Mutational analysis of a minibinder against a Streptomyces membrane protein

The target is a TIGR04222 domain-containing membrane protein from Streptomyces, possibly a single domain of it.

Target sequence: MDSDATNRLAPHEIAFLRGGRRAAATVAVLALQARGAIGPGRGGTMRTTGPAHGAGTDLPALPQLTKTVHAALYRPAGMRQLLDREPVALALIDLRFELTVAGLLRVFPPGRTRAGRRTLRDLRDRHPLPATGRGLSFDDRLLAVALYGDRALTRLVPRFAREAGLLGRGGTTERELPQSWGGGSGGFSCGSV

Starting binder: MNLSEKYSPPETPIYIIAILQDRLARAYRDIGERTGDKELQEYYFRYEHGWDPDPEAFLEYLQ

A model of the two together, with the target as the first chain:
Amino acid sequence: MDSDATNRLAPHEIAFLRGGRRAAATVAVLALQARGAIGPGRGGTMRTTGPAHGAGTDLPALPQLTKTVHAALYRPAGMRQLLDREPVALALIDLRFELTVAGLLRVFPPGRTRAGRRTLRDLRDRHPLPATGRGLSFDDRLLAVALYGDRALTRLVPRFAREAGLLGRGGTTERELPQSWGGGSGGFSCGSV
Amino acid sequence: MNLSEKYSPPETPIYIIAILQDRLARAYRDIGERTGDKELQEYYFRYEHGWDPDPEAFLEYLQ
């Protein structure tokens, strides 16, 4: 097998490999927050704040998922709403397909392949979860969130994660489950069809 | 050139299955929330978090 010069998974790809659609969208949101392009809204939502004219105009191109998430947050959304917006859902399907073609995921039955599990393990061995955010670049924090999820969010980006509804009950309770169910980010009450 | 090519989807069954799984998972969530069926709601949870979620995320969810 031959590797290209950038045979490294981007943080949002690593996140998808680890934790699926929500993990990948979380990494995309964090990348946008770091650029000043989004911020927290009310009640565990996210919204575009729009970069200042010079904030991102000359920066390297953003990944397609990240651009799509930015566009989708033009109207504030919590994570469940964001993941349901069709452009975002399609970008995540494309990402899933890319990882499937790469041999890291299976579509049926869904899940990580042996190569996908090995890739994630190898990345975690090379990049252990930092004990603190002190001295970490944003790229290192983003990689940690991609690899470790809520543990990294809590440790490295706790305020934004709580305000934007990325963590815990706010982040994970947008769906209905028997024990703590349904109450979280407003459940499925909506007439949003 | 027309709008039908905006996502140039692959012609493989794998891509089509991924789309069908997305539609099914969201339908299961909607039906599960409407009826109280917890197995359907859990199916969506796994779809949203990867089919092999971190134990911490699942434990937090159960609280």

All structures and changes in binding described here are computed, not measured.

1. Gln41Ser with Glu60Asp is predicted to be tolerated. Position 41, in the binder's second helix, has no steady contact with either side chain, and either acid at position 60, in the third helix, only grazes target Arg169. The starting binder remains the parent sequence, which changes only when a variant improves on it.

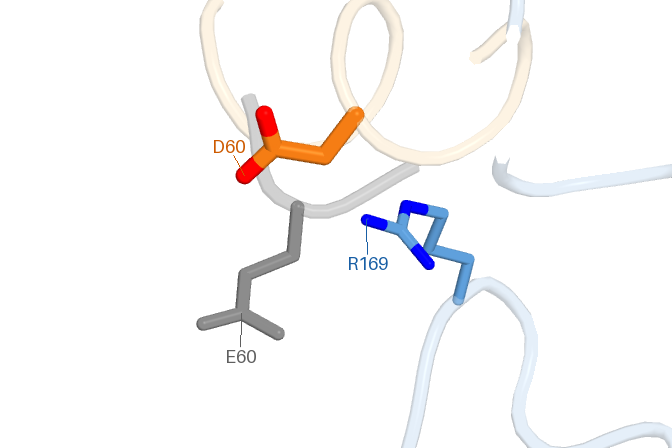
Glu60Asp near target Arg169, with the old side chain in gray, the new one in orange and target residues in blue. These views use one predicted model apiece and draw its polar contacts as dashes; the text counts only contacts that most of the models share.

2. With Gln21Tyr and Gln41Glu, predicted affinity falls. Gln21, in the binder's first helix, hydrogen-bonds to target Arg96 and the backbone of target Val107, whereas tyrosine only brushes Val107. Since position 41 still makes no steady contact, the lost hydrogen bonds are the likelier cause.

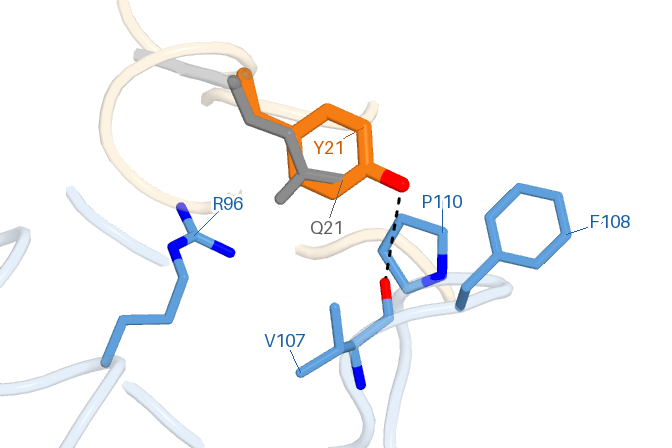
Gln21Tyr with target Arg96, Val107, Phe108 and Pro110.

3. Tyr7Met and Gln63Met leave predicted affinity essentially unchanged. These binder loop residues have only marginal contacts to lose, with target Asp94 and Arg169 respectively, and neither methionine finds a steady partner.

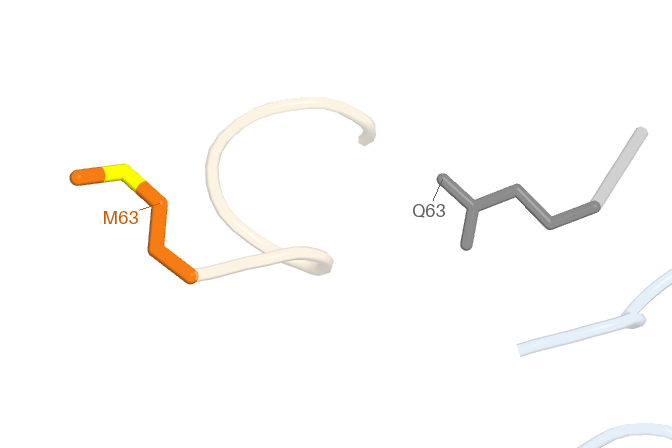
Gln63Met, with no target residue close enough to be drawn.

4. Asp22Glu with Glu33Tyr is computed to be unfavorable. Both sites lie in the binder's first helix. The longer Glu22 still packs against target Ile93 but loses the salt bridge to target Arg21, and the uncharged Tyr33 gives up the bridge to target Arg80. Either lost charge pair could explain the decline.

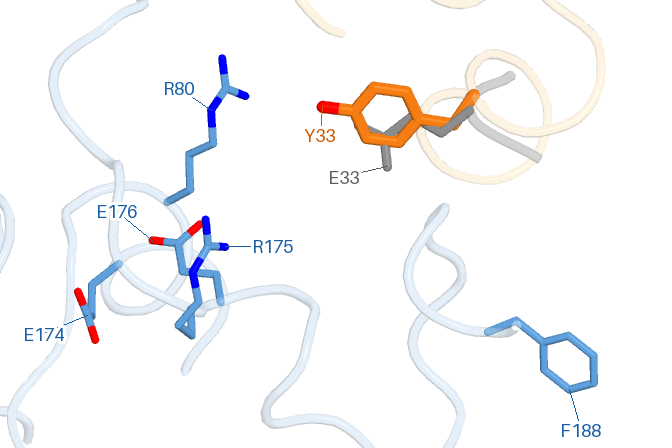
Glu33Tyr with target Arg80, Glu174, Arg175, Glu176 and Phe188.

5. For Arg23Gly with His49Phe, predicted affinity holds about level. Glycine removes a salt bridge from the first helix to target Glu86, while Phe49, in the second helix, rests against target Arg22 as histidine does. The bridge appears dispensable, unless the other mutation compensates.

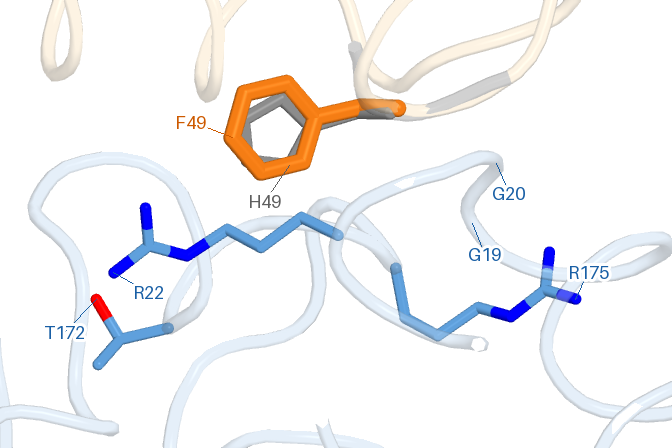
His49Phe with target Gly19, Gly20 and Arg22.

6. When Thr12Leu and Gln21Glu are combined, predicted affinity rises. Glu21 replaces the glutamine's hydrogen bonds with a salt bridge to target Arg96, a plausible source of the gain, since Leu12, also in the first helix, has no steady contact. The binder shifts too, pairing its Lys6 with target Asp94 and packing its Ala18 against target Ile93. This variant becomes the parent sequence.

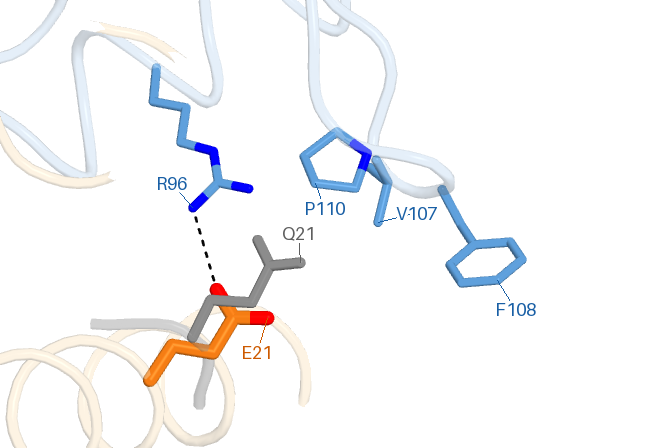
Gln21Glu with target Arg96, Val107, Phe108 and Pro110.

7. Tyr15Phe with Gln63Phe is computed to be neutral. Phe15, in the binder's first helix, keeps its packing against target Ile93 but loses the hydrogen bond to target Asp94 and the packing on Asp94 and Phe97. Position 63 stays clear of the target. The tyrosine hydroxyl therefore seems inessential.

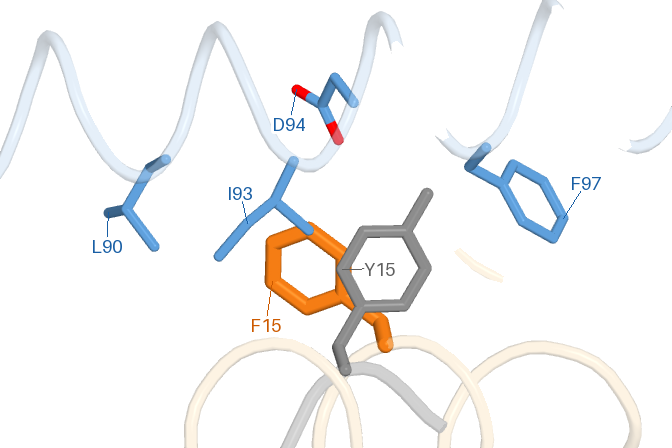
Tyr15Phe with target Leu90, Ile93, Asp94 and Phe97.

8. Glu21Gln and Tyr47Phe are together predicted to be damaging. Glutamine regains its hydrogen bond to the target Val107 backbone but forfeits the Arg96 salt bridge. Phe47, in the second helix, no longer packs against target Arg21. The result fits a preference for negative charge at binder position 21, although either mutation may contribute.

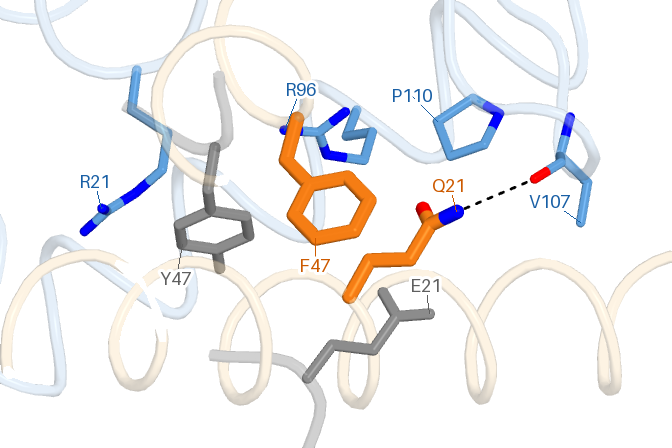
Tyr47Phe and Glu21Gln with target Arg21, Arg96, Val107 and Pro110.

9. With Arg29Asp and Glu48Asp, predicted affinity falls sharply. In the first helix, Asp29 trades a salt bridge to target Asp84 for one to target Arg80, relieving a like-charge approach. In the second, Glu48 makes backbone hydrogen bonds to target Arg21 and Arg22, bridges to Arg22 and packs against Arg22 and Leu83. The shorter Asp48 loses all of these, instead touching Arg21 and pairing with target Arg96. New salt bridges apparently cannot replace the original network.

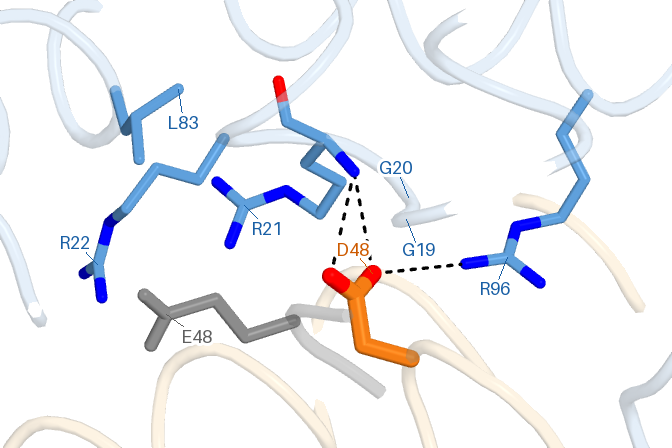
Glu48Asp with target Arg21, Arg22, Leu83 and Arg96.

10. The pairing of Ala18Val and Tyr47Trp is computed to be unfavorable. Val18, in the first helix, adds packing against target Arg96 to that on Ile93, while Trp47 moves from target Arg21 to Arg96. Both replacements of binder Tyr47 thus lose the Arg21 contact, which may matter, though neither is tested alone.

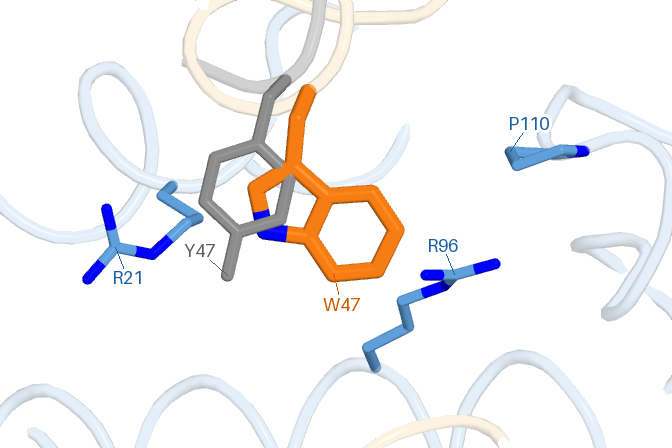
Tyr47Trp with target Arg21, Arg96 and Pro110.

11. Arg29Gln with Gly50Asn lowers predicted affinity. Gln29 loses the arginine's packing against target Arg80 and its salt bridge to Asp84. In the loop after the second helix, Asn50 hydrogen-bonds to the backbone of target Phe16 and Leu17, where glycine only skims target Gly19 and Gly20. These bonds may not offset the loss at position 29, or the loop may need glycine's flexibility.

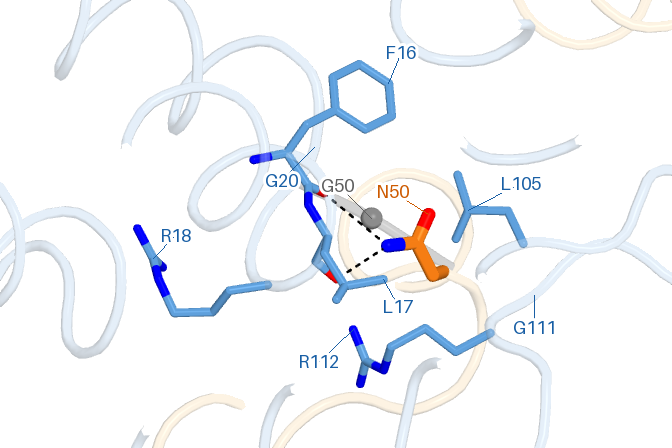
Gly50Asn with target Phe16, Leu17, Arg18 and Gly20.

12. Lys38Pro with His49Tyr is predicted to be damaging. The contacts offer little explanation: binder position 38 makes no steady contact, and Tyr49 still packs against target Arg22. Proline may disturb the second helix, but this is conjecture.

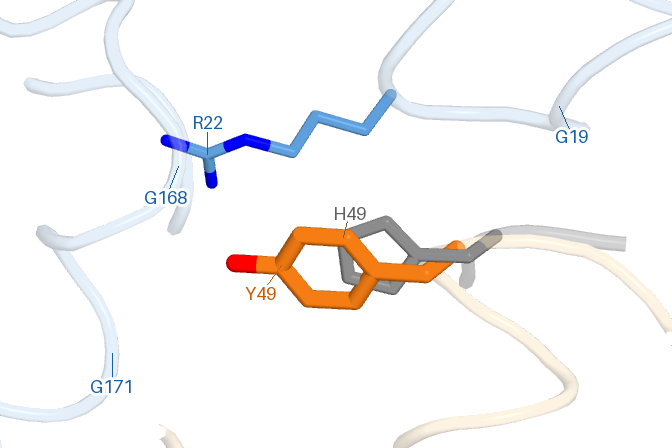
His49Tyr with target Gly19, Arg22, Gly168 and Gly171.

13. Ala18Phe with Asp52Glu is predicted to be advantageous. Where alanine reaches only target Ile93, the Phe18 ring also packs against target Arg96, Phe97 and Val107, covering a largely nonpolar patch. In the binder's loop, Asp52 packs and hydrogen-bonds with target Arg112, whereas the longer Glu52 forms salt bridges with target Arg106, Arg112 and Arg117. Either or both may drive the gain, and both enter the parent sequence.

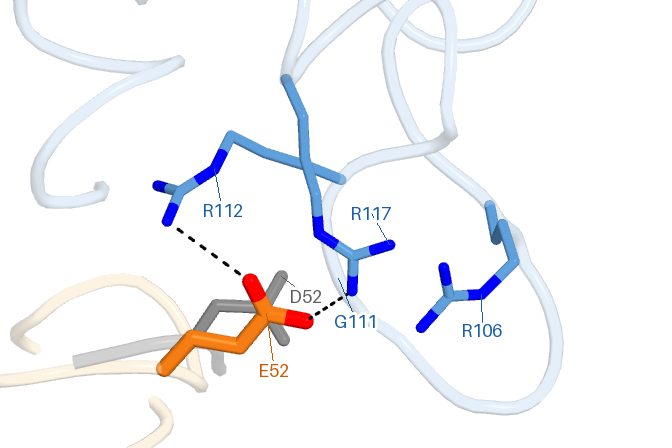
Asp52Glu with target Arg106, Gly111, Arg112 and Arg117.

14. With Ile17Leu and Phe18Asn, predicted affinity falls. Leu17, in the first helix, gains packing against target Val107, but the small, polar Asn18 makes only glancing contact with the patch that phenylalanine covers. Binder Trp51 also loses its packing on target Phe16 and Arg96. This supports a role for nonpolar bulk at position 18.

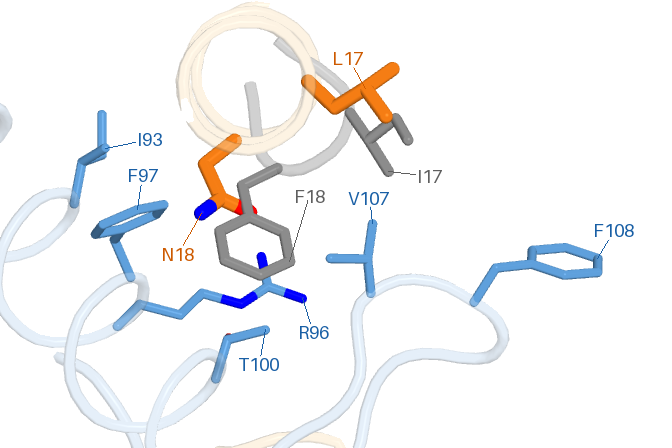
Phe18Asn and Ile17Leu with target Ile93, Arg96, Phe97 and Val107.

15. Arg29Gln with Glu52Tyr is computed to be unfavorable. Gln29 again loses the bridge to target Asp84, and Tyr52 exchanges its predecessor's salt bridges to target Arg106, Arg112 and Arg117 for packing against target Gly111. The lost charge pairing probably explains the decline, though the share of each site is unresolved.

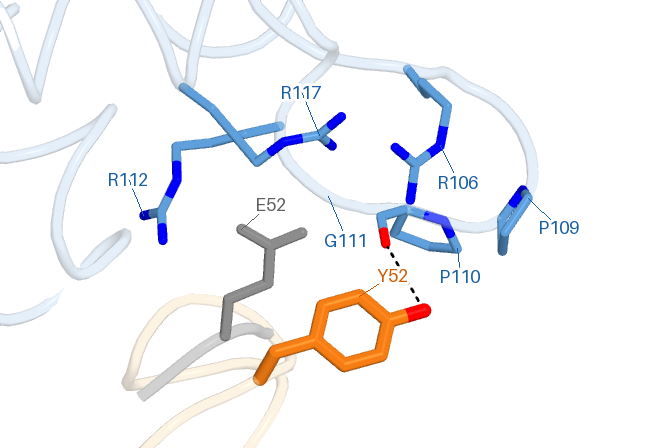
Glu52Tyr with target Arg106, Gly111, Arg112 and Arg117.

The best design is variant 13, which carries Thr12Leu, Ala18Phe, Gln21Glu and Asp52Glu. Its predicted affinity is far above that of the starting binder, and its interface is modelled with confidence.

Final binder: MNLSEKYSPPELPIYIIFILEDRLARAYRDIGERTGDKELQEYYFRYEHGWEPDPEAFLEYLQ

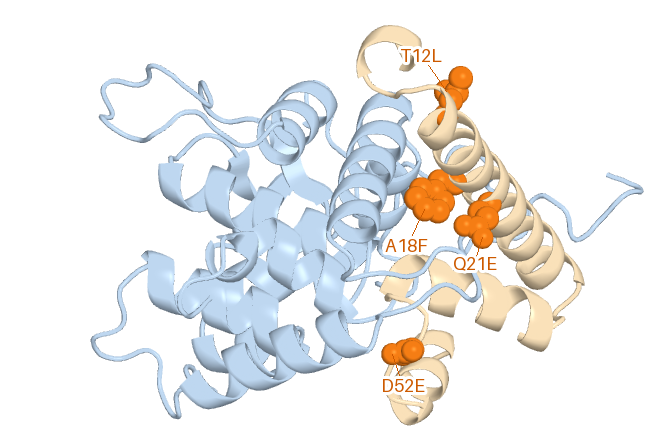
The final complex, with the target in pale blue, the binder in pale orange and side chains that differ from the start as orange spheres.

Because mutations come in pairs and the binder shifts in every variant, preferences at single sites are inferences. The predictions favor a large nonpolar side chain at binder position 18, flanked by Ile14 and an aromatic residue at 15, against the target surface formed by Ile93, Phe97 and Val107. Around this patch they favor acids that reach the target's arginines: binder Glu21 for Arg96, Asp22 for Arg21, Glu33 for Arg80, Glu48 for Arg22, and Glu52 for Arg106, Arg112 and Arg117.

They also favor keeping binder Arg29 opposite target Asp84, Tyr47 against target Arg21, and Gly50 in the loop, since every variant replacing one of these has lower predicted affinity. Binder positions 41, 60 and 63 appear to contribute little. The changes to avoid, as modelled, are a small polar residue at 18, neutralizing the paired acids, lengthening Asp22, proline at 38 and, above all, shortening Glu48 while reversing the charge at 29.